The target was a glutaredoxin domain-containing protein from Gammaproteobacteria.

Target sequence: MSIIRFILGRIILILNQLTLPKPVARTAEQQIQINQLTQQLSLYEMLACPYCVKVRREFFRLGLNITTVDVKKNPAEMDRLVQHGGKFQVPCLKIVAQDDTIWLYESEQIIQHVHALLET

Starting nanobody, numbered sequentially along the chain: QVQLQESGGGLVQPGGSLRLSCAASGRTSSLYYMGWFRQAPGKGREFVASIFSPSGIIDYTDSVKGRFTISRDNAKNTMYLQMNNLKPEDTATYYCARGRTSFPRGGYEDNYHWGQGTQVTVSS

A model of the two together, with the target as the first chain:
Amino acid sequence: MSIIRFILGRIILILNQLTLPKPVARTAEQQIQINQLTQQLSLYEMLACPYCVKVRREFFRLGLNITTVDVKKNPAEMDRLVQHGGKFQVPCLKIVAQDDTIWLYESEQIIQHVHALLET
Amino acid sequence: QVQLQESGGGLVQPGGSLRLSCAASGRTSSLYYMGWFRQAPGKGREFVASIFSPSGIIDYTDSVKGRFTISRDNAKNTMYLQMNNLKPEDTATYYCARGRTSFPRGGYEDNYHWGQGTQVTVSS
């Protein structure tokens, strides 16, 4: 069980690395503006999770520098995800604005959110 | 404390339309999920539609797609549900909900604020 899951996780990560999409080209000044739009975002994830890989691939394609939080390597952050997000599920995007925090689940919704963010 | 008040329910013939409103008052934030659930007699409460602030992501249950439209007026702190081409199976008490986590189908309902509900009856 765990050995098979480990091997499959390695295969997923290798295939992801070999097939990375080309990121959007930007000037350095444009990239600074994009980084400001995304600086309050954190992606709670597990490295080899296929849905998390899907989200990270789209972030990479869009040139987004979003902090990732590996919940398997960080038990305190796993506890925060469950306590404040409401369930243990990844990927989950933590969004902070002013004094508010909200937790956005589901890979497709996370991708839609960052697309909407870039259109403003 | 957030308070939610629904309005706009009523009796309508099949094929008709209604617009539900949900006014939010009290302490509100710019980060929220708001949405509609409904409960038919003898059934559990089911998800209908939601909207996520700030990006405006909208979700609908399959049975209402193309017929119902969720929208909001942030200046009035009011969310709307436009219901078109109503069917007898849409008959239910409709509840407005607001929370800080996504509205999972099958519900993480303990963390949501709920309105009192408004009755929608579709009958000839």
């Amino acid at each position: 069980m765990s050995i098979i899951r480990f091997i499959l996780g390695r295969i997923i990560l290798i295939l992801n690395q070999l097939t990375l999409p080309k990121p959007v080209a930007r000037t350095a000044e444009q990239q600074i503006q994009i980084n400001q739009l995304t600086q309050q975002l954190s992606l709670y994830e597990m490295l080899a999770c296929p849905y998390c890989v899907k989200v990270r691939r789209e972030f990479f394609r869009l040139g987004l520098n979003i902090t990732t939080v590996d919940v398997k390597k960080n038990p305190a952050e796993m506890d925060r995800l469950v306590q404040h997000g409401g369930k243990f599920q990844v990927p989950c995007l933590k969004i902070v604005a002013q004094d508010d925090t909200i937790w956005l689940y589901e890979s497709e919704q996370i991708i839609q959110h960052v697309h909407a963010l870039l259109e403003t | 404390q957030v308070q939610l008040q629904e309005s706009g329910g009523g009796l309508v013939q099949p094929g008709g339309s209604l617009r539900l409103s949900c006014a939010a008052s009290g302490r509100t934030s710019s980060l929220y999920y708001m949405g509609w659930f409904r409960q038919a007699p003898g059934k559990g409460r089911e998800f209908v539609a939601s909207i996520f602030s700030p990006s405006g992501i909208i979700d609908y249950t399959d049975s209402v797609k193309g017929r119902f439209t969720i929208s909001r007026d942030n200046a009035k702190n009011t969310m709307y549900l436009q219901m078109n081409n109503l069917k007898p199976e849409d008959t239910a008490t409709y509840y407005c909900a607001r929370g800080r986590t996504s509205f999972p189908r099958g519900g993480y309902e303990d963390n949501y604020h709920w309105g009192q509900g408004t009755q929608v009856t579709v009958s000839s």

All structures and binding outcomes described here were computed, not measured.

The first round made two changes to the starting binder, I58->T and R100->K. I58, in CDR2, had no lasting contact, while R100, in CDR3, formed a salt bridge with target D100. Predicted affinity was essentially unchanged, so the starting design remained the parent, the best design so far. T58 also stayed clear of the target, and lysine, positive like arginine, preserved the bridge.

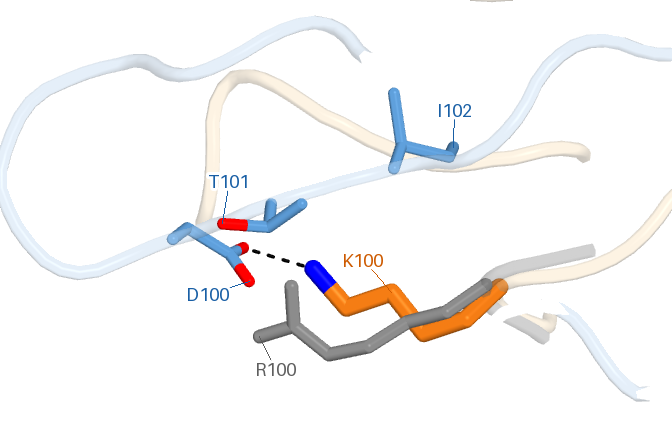
R100->K near target D100, T101 and I102, with the old side chain gray, the new one orange and target residues blue. These views use one predicted model apiece and draw its polar contacts as dashes; only those that persist from model to model count as bonds in the text.

Next came L31->A, at a CDR1 leucine that lay against target A97, D100, T101 and I102. Predicted affinity decreased, and the complex could not be modelled with confidence. Alanine probably left a gap that nothing else in this parent filled.

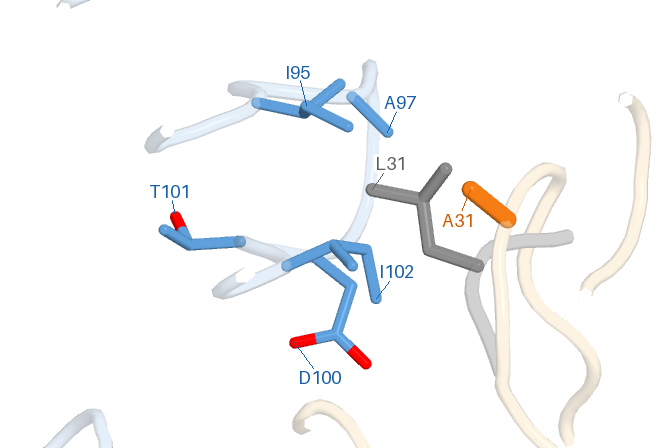
L31->A beside target I95, A97, D100, T101 and I102.

Round three combined L31->I, Y33->S, D59->N and S102->L. Besides L31's patch, these involved Y33, which touched target I102 and hydrogen-bonded to the target's W103 backbone. Binder D59 grazed target Q109, and binder S102 grazed target W103, Y105 and Q109. Predicted affinity decreased sharply. No reliable pose emerged, and no single change could be blamed.

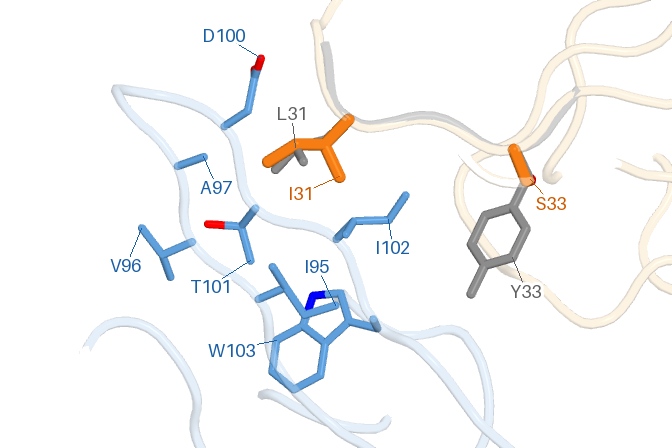
L31->I and Y33->S, overlaid on the parent's pose, near target I95, A97, I102 and W103.

I57->V shortened a CDR2 side chain resting on Q109, Q112 and H113 of a target helix. The result was a decrease in predicted affinity and an uncertain pose. Valine, one carbon smaller, may have covered that helix less fully.

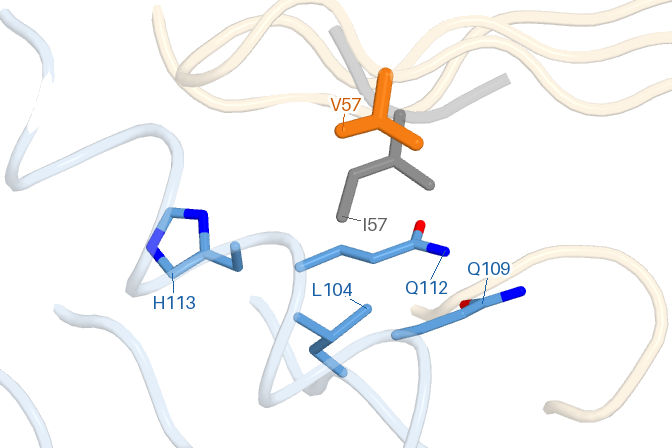
I57->V beside target L104, Q109, Q112 and H113.

Round five paired Y33->V with D110->N. Y33 had its contacts with target I102 and W103, whereas D110, in CDR3, had no steady partner. Predicted affinity increased, and this variant became the parent. V33 only brushed target I102 and N110 remained unengaged, but binder S102 gained hydrogen bonds to the backbone of target W103 and Y105. Removing the bulky ring may have let CDR3 settle against that strand, although the two changes were not tested separately.

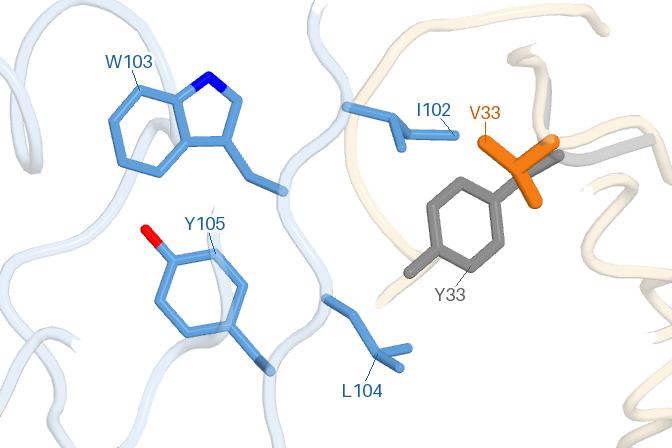
Y33->V near target I102, W103, L104 and Y105.

R100->K was then tried alone. In this parent, the arginine had its salt bridge to target D100 and a backbone-to-backbone hydrogen bond with target W103. Predicted affinity increased, and the lysine was carried forward. Both interactions survived, while binder I57 lost touch with target Q109, so the contacts did not explain the gain. The difference from round one suggested that the effect depended on other residues.

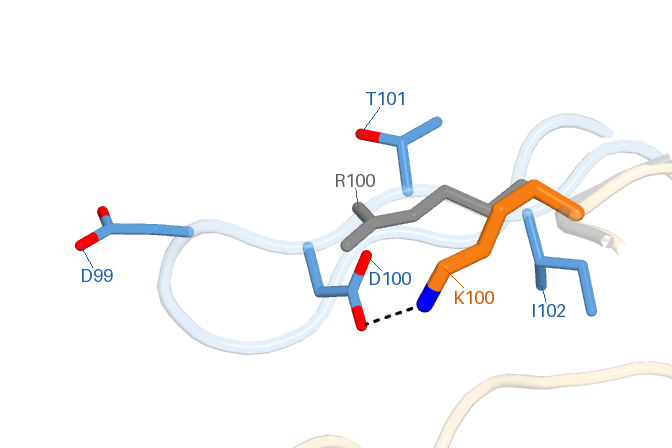
R100->K beside target D99, D100, T101 and I102.

Y108->L replaced a CDR3 tyrosine that had initially touched target G86 but no longer held any steady contact. Predicted affinity stayed about level, and the parent was kept. Leucine did reach target G86, but that contact apparently added little.

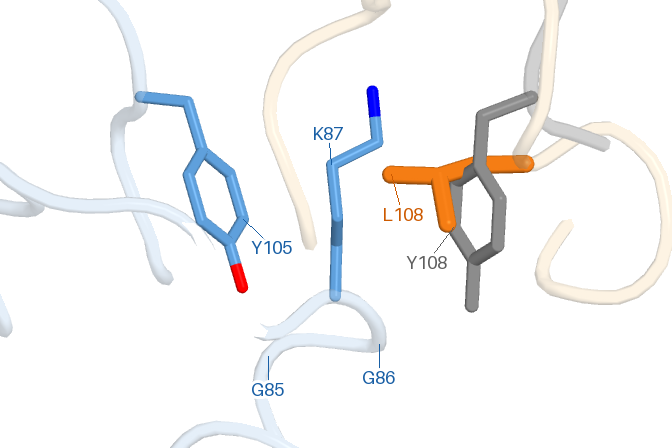
Y108->L near target G85, G86, K87 and Y105.

Round eight joined L31->A to N111->V. L31 still lay against target A97 and D100 through I102, and N111, in CDR3, lightly touched target Q83 and H84. A large decrease in predicted affinity followed, with no dependable pose. An unfilled gap at binder position 31 was again plausible, and the valine may have added to the loss.

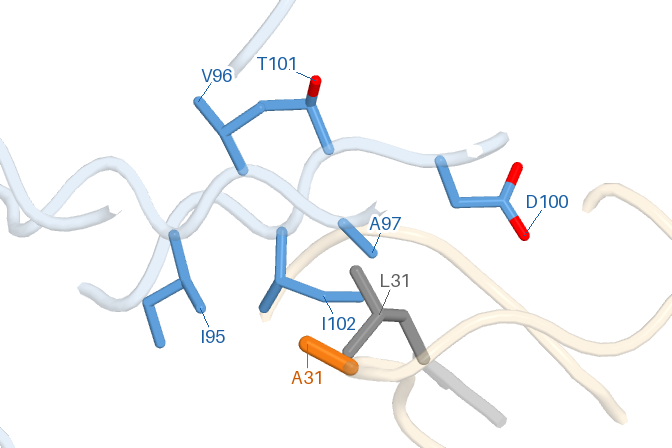
L31->A near target I95, A97, D100 and I102.

K100->I and Y108->N came next. K100 supplied the salt bridge to target D100 and the backbone bond to target W103, while Y108 had no stable partner. Predicted affinity decreased steeply, and the binder could not be placed reliably. Isoleucine cannot pair with a carboxylate, making the missing charge the likelier cause, though it was not isolated.

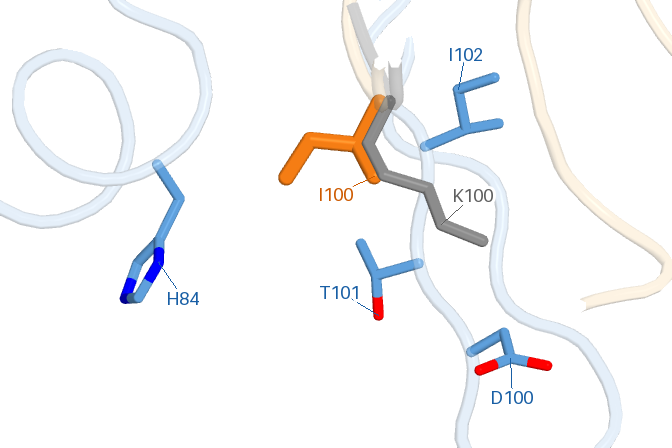
K100->I beside target H84, D100, T101 and I102.

Round ten tested F52->L with S102->T. F52, in CDR2, covered the target's hydrophobic I95, I102 and L104. Binder S102 touched target L104 and hydrogen-bonded to the backbone of target W103 and Y105. Predicted affinity showed a large decrease. L52 kept target I102 and L104 but lost I95, which binder L31 picked up, and T102 kept the hydrogen bonds but lost target L104. Binder P54 also came away from target I102, and binder T101 from target Y105. Looser packing across both loops was the likely cost.

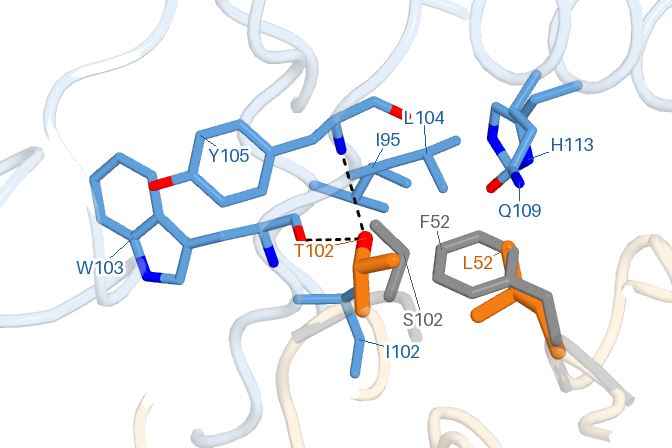
F52->L and S102->T among target I95, I102, W103, L104 and Y105.

L31->Q, K100->R, P104->L and Y108->E were made together. L31 held its patch around target I102, K100 paired with target D100, P104 skimmed target K87, and Y108 had no regular contact. Predicted affinity decreased greatly, leaving the pose unresolved. Polar glutamine may have suited the largely nonpolar patch poorly, and arginine undid round six, but the other changes could also have contributed.

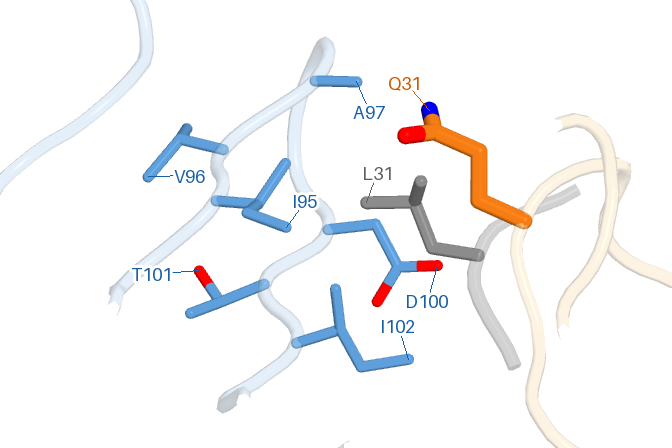
L31->Q, overlaid on the parent's pose, near target I95, A97, D100 and I102.

Round twelve introduced S29->V, Y32->N, V33->I and F52->D. S29 hydrogen-bonded to target D100, Y32 and V33 grazed target I102, and F52 covered the hydrophobic cluster. The variant suffered a large decrease in predicted affinity and had no trustworthy pose. Burying aspartate against nonpolar side chains is costly, which offered one explanation, and valine could not keep serine's side-chain hydrogen bond.

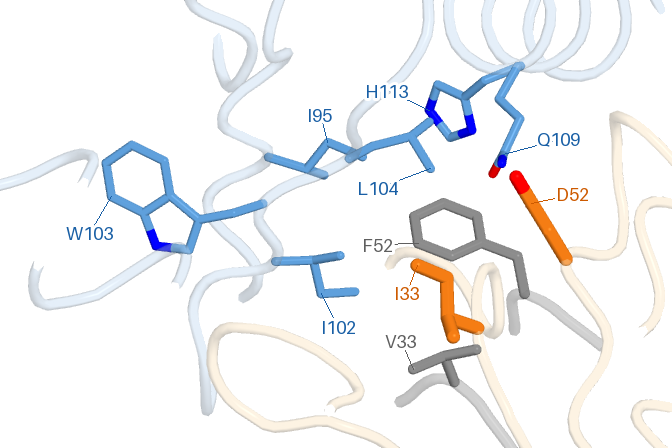
F52->D and V33->I near target I95, I102, W103 and L104.

L31->K and F52->Y altered two binder residues that shared target I102, with L31 also reaching target A97 and F52 reaching target I95 and L104. Predicted affinity decreased markedly, and no convincing complex was found. A charged amine and a hydroxyl may both have been hard to accommodate on this greasy surface.

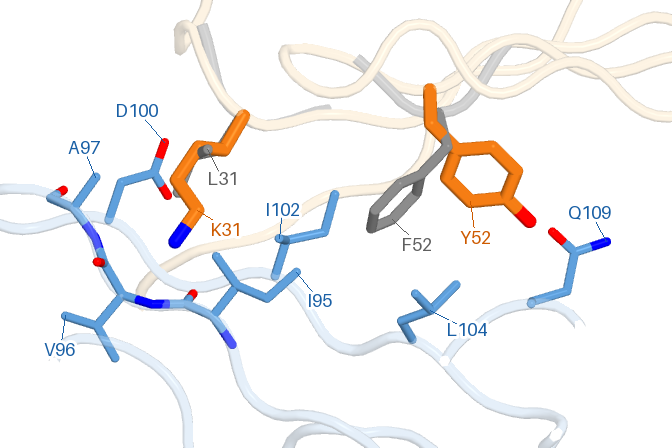
F52->Y and L31->K, overlaid on the parent's pose, near target I95, A97, I102 and L104.

Round fourteen combined L31->A, F52->L, P54->I and I58->T. L31 and F52 held the contacts just described, P54 touched target I102, and I58 had no lasting contact. Predicted affinity increased, and all four changes entered the new parent. A31 touched target D100 and I102, L52 touched target I102 and H113, I54 reached target I95 and H113, and T58 brushed target Q109 and Q112. Binder S30 gained hydrogen bonds to target D99 and binder I57 regained target Q109, while the hydrogen bonds from binder S29 to target D100 and binder D59 to target Q109 disappeared.

L31->A and F52->L had previously appeared only in variants with lower predicted affinity. The larger I54 may have compensated for their reduced bulk by covering target I95, although no variant isolated its contribution.

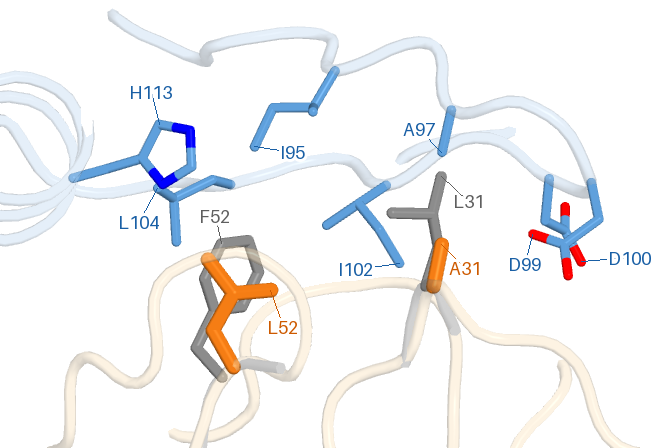
L31->A and F52->L among target I95, D99, D100, I102, L104 and H113.

L52->S then replaced the leucine lying against target I102 and H113. Predicted affinity decreased heavily, and the pose became uncertain. Small, polar serine probably left the hydrophobic surface uncovered.

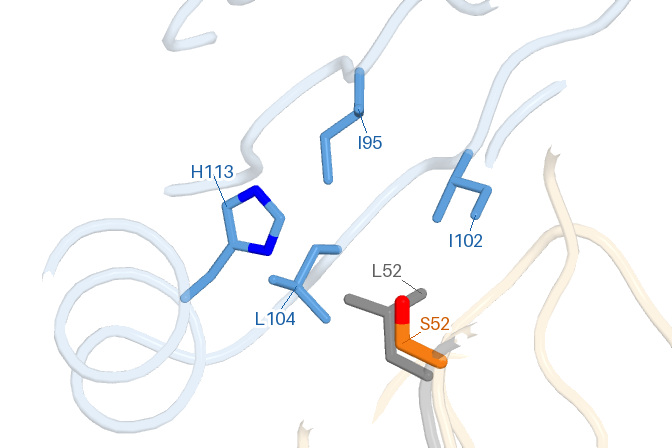
L52->S beside target I95, I102, L104 and H113.

Round sixteen made S29->K, T101->E, S102->L and R105->D. S29 by then only skimmed target D99 and D100. Binder T101 hydrogen-bonded to the target's G85 backbone and touched target Y105, while S102 held the strand at target W103 through Y105. R105 touched target E106 but sat near the like charge of target K87. The decrease in predicted affinity was large, with no credible pose. Losing the two small hydroxyl side chains may have outweighed any relief of charge repulsion.

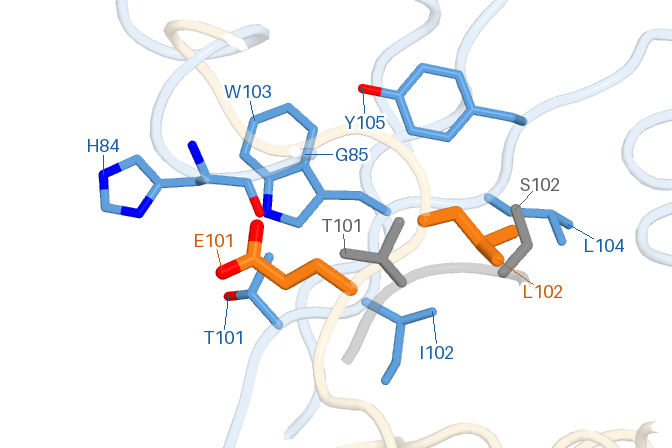
S102->L and T101->E, overlaid on the parent's pose, near target G85, W103, L104 and Y105.

The best design overall came from round fourteen. It carried L31->A, Y33->V, F52->L, P54->I, I58->T, R100->K and D110->N, with a confidently modelled interface and much higher predicted affinity than the start.

Final sequence: QVQLQESGGGLVQPGGSLRLSCAASGRTSSAYVMGWFRQAPGKGREFVASILSISGITDYTDSVKGRFTISRDNAKNTMYLQMNNLKPEDTATYYCARGKTSFPRGGYENNYHWGQGTQVTVSS

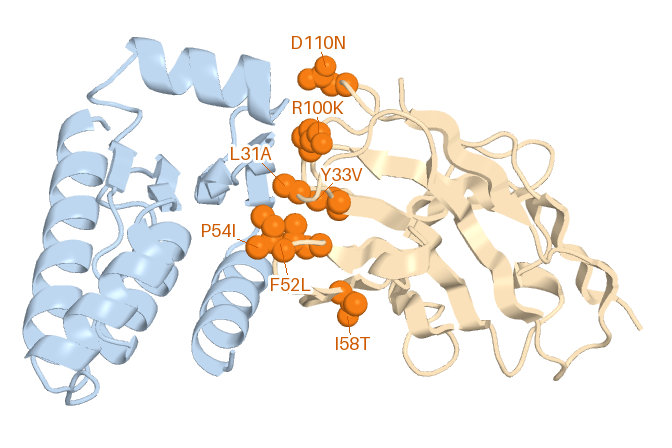
The final complex, with the target pale blue, the binder pale orange and side chains differing from the start shown as orange spheres.

Taken together, the predictions favored nonpolar side chains at binder positions 31, 52, 54 and 57, covering target I95, I102 and the helix around H113. Their sizes appeared interdependent, since A31 and L52 were favored only alongside I54 and T58. Around that core, the best model used binder S30 to hydrogen-bond with target D99, binder S55 with target H113, and a positive residue at binder position 100, preferably lysine, to pair with target D100. Small hydroxyl residues at binder positions 101 and 102 engaged the target backbone at G85 and Y105, and the strand contact at target W103 and Y105 firmed up when valine replaced tyrosine at binder position 33, together with D110->N.

The predictions argued against polar or charged residues at binder positions 31 and 52, shrinking core side chains without compensation, removing the charge at binder position 100, and enlarging binder residues 101 and 102. Much of that evidence came from combined changes, so those warnings were firmest where a single change had been tested, at binder positions 31, 52 and 57.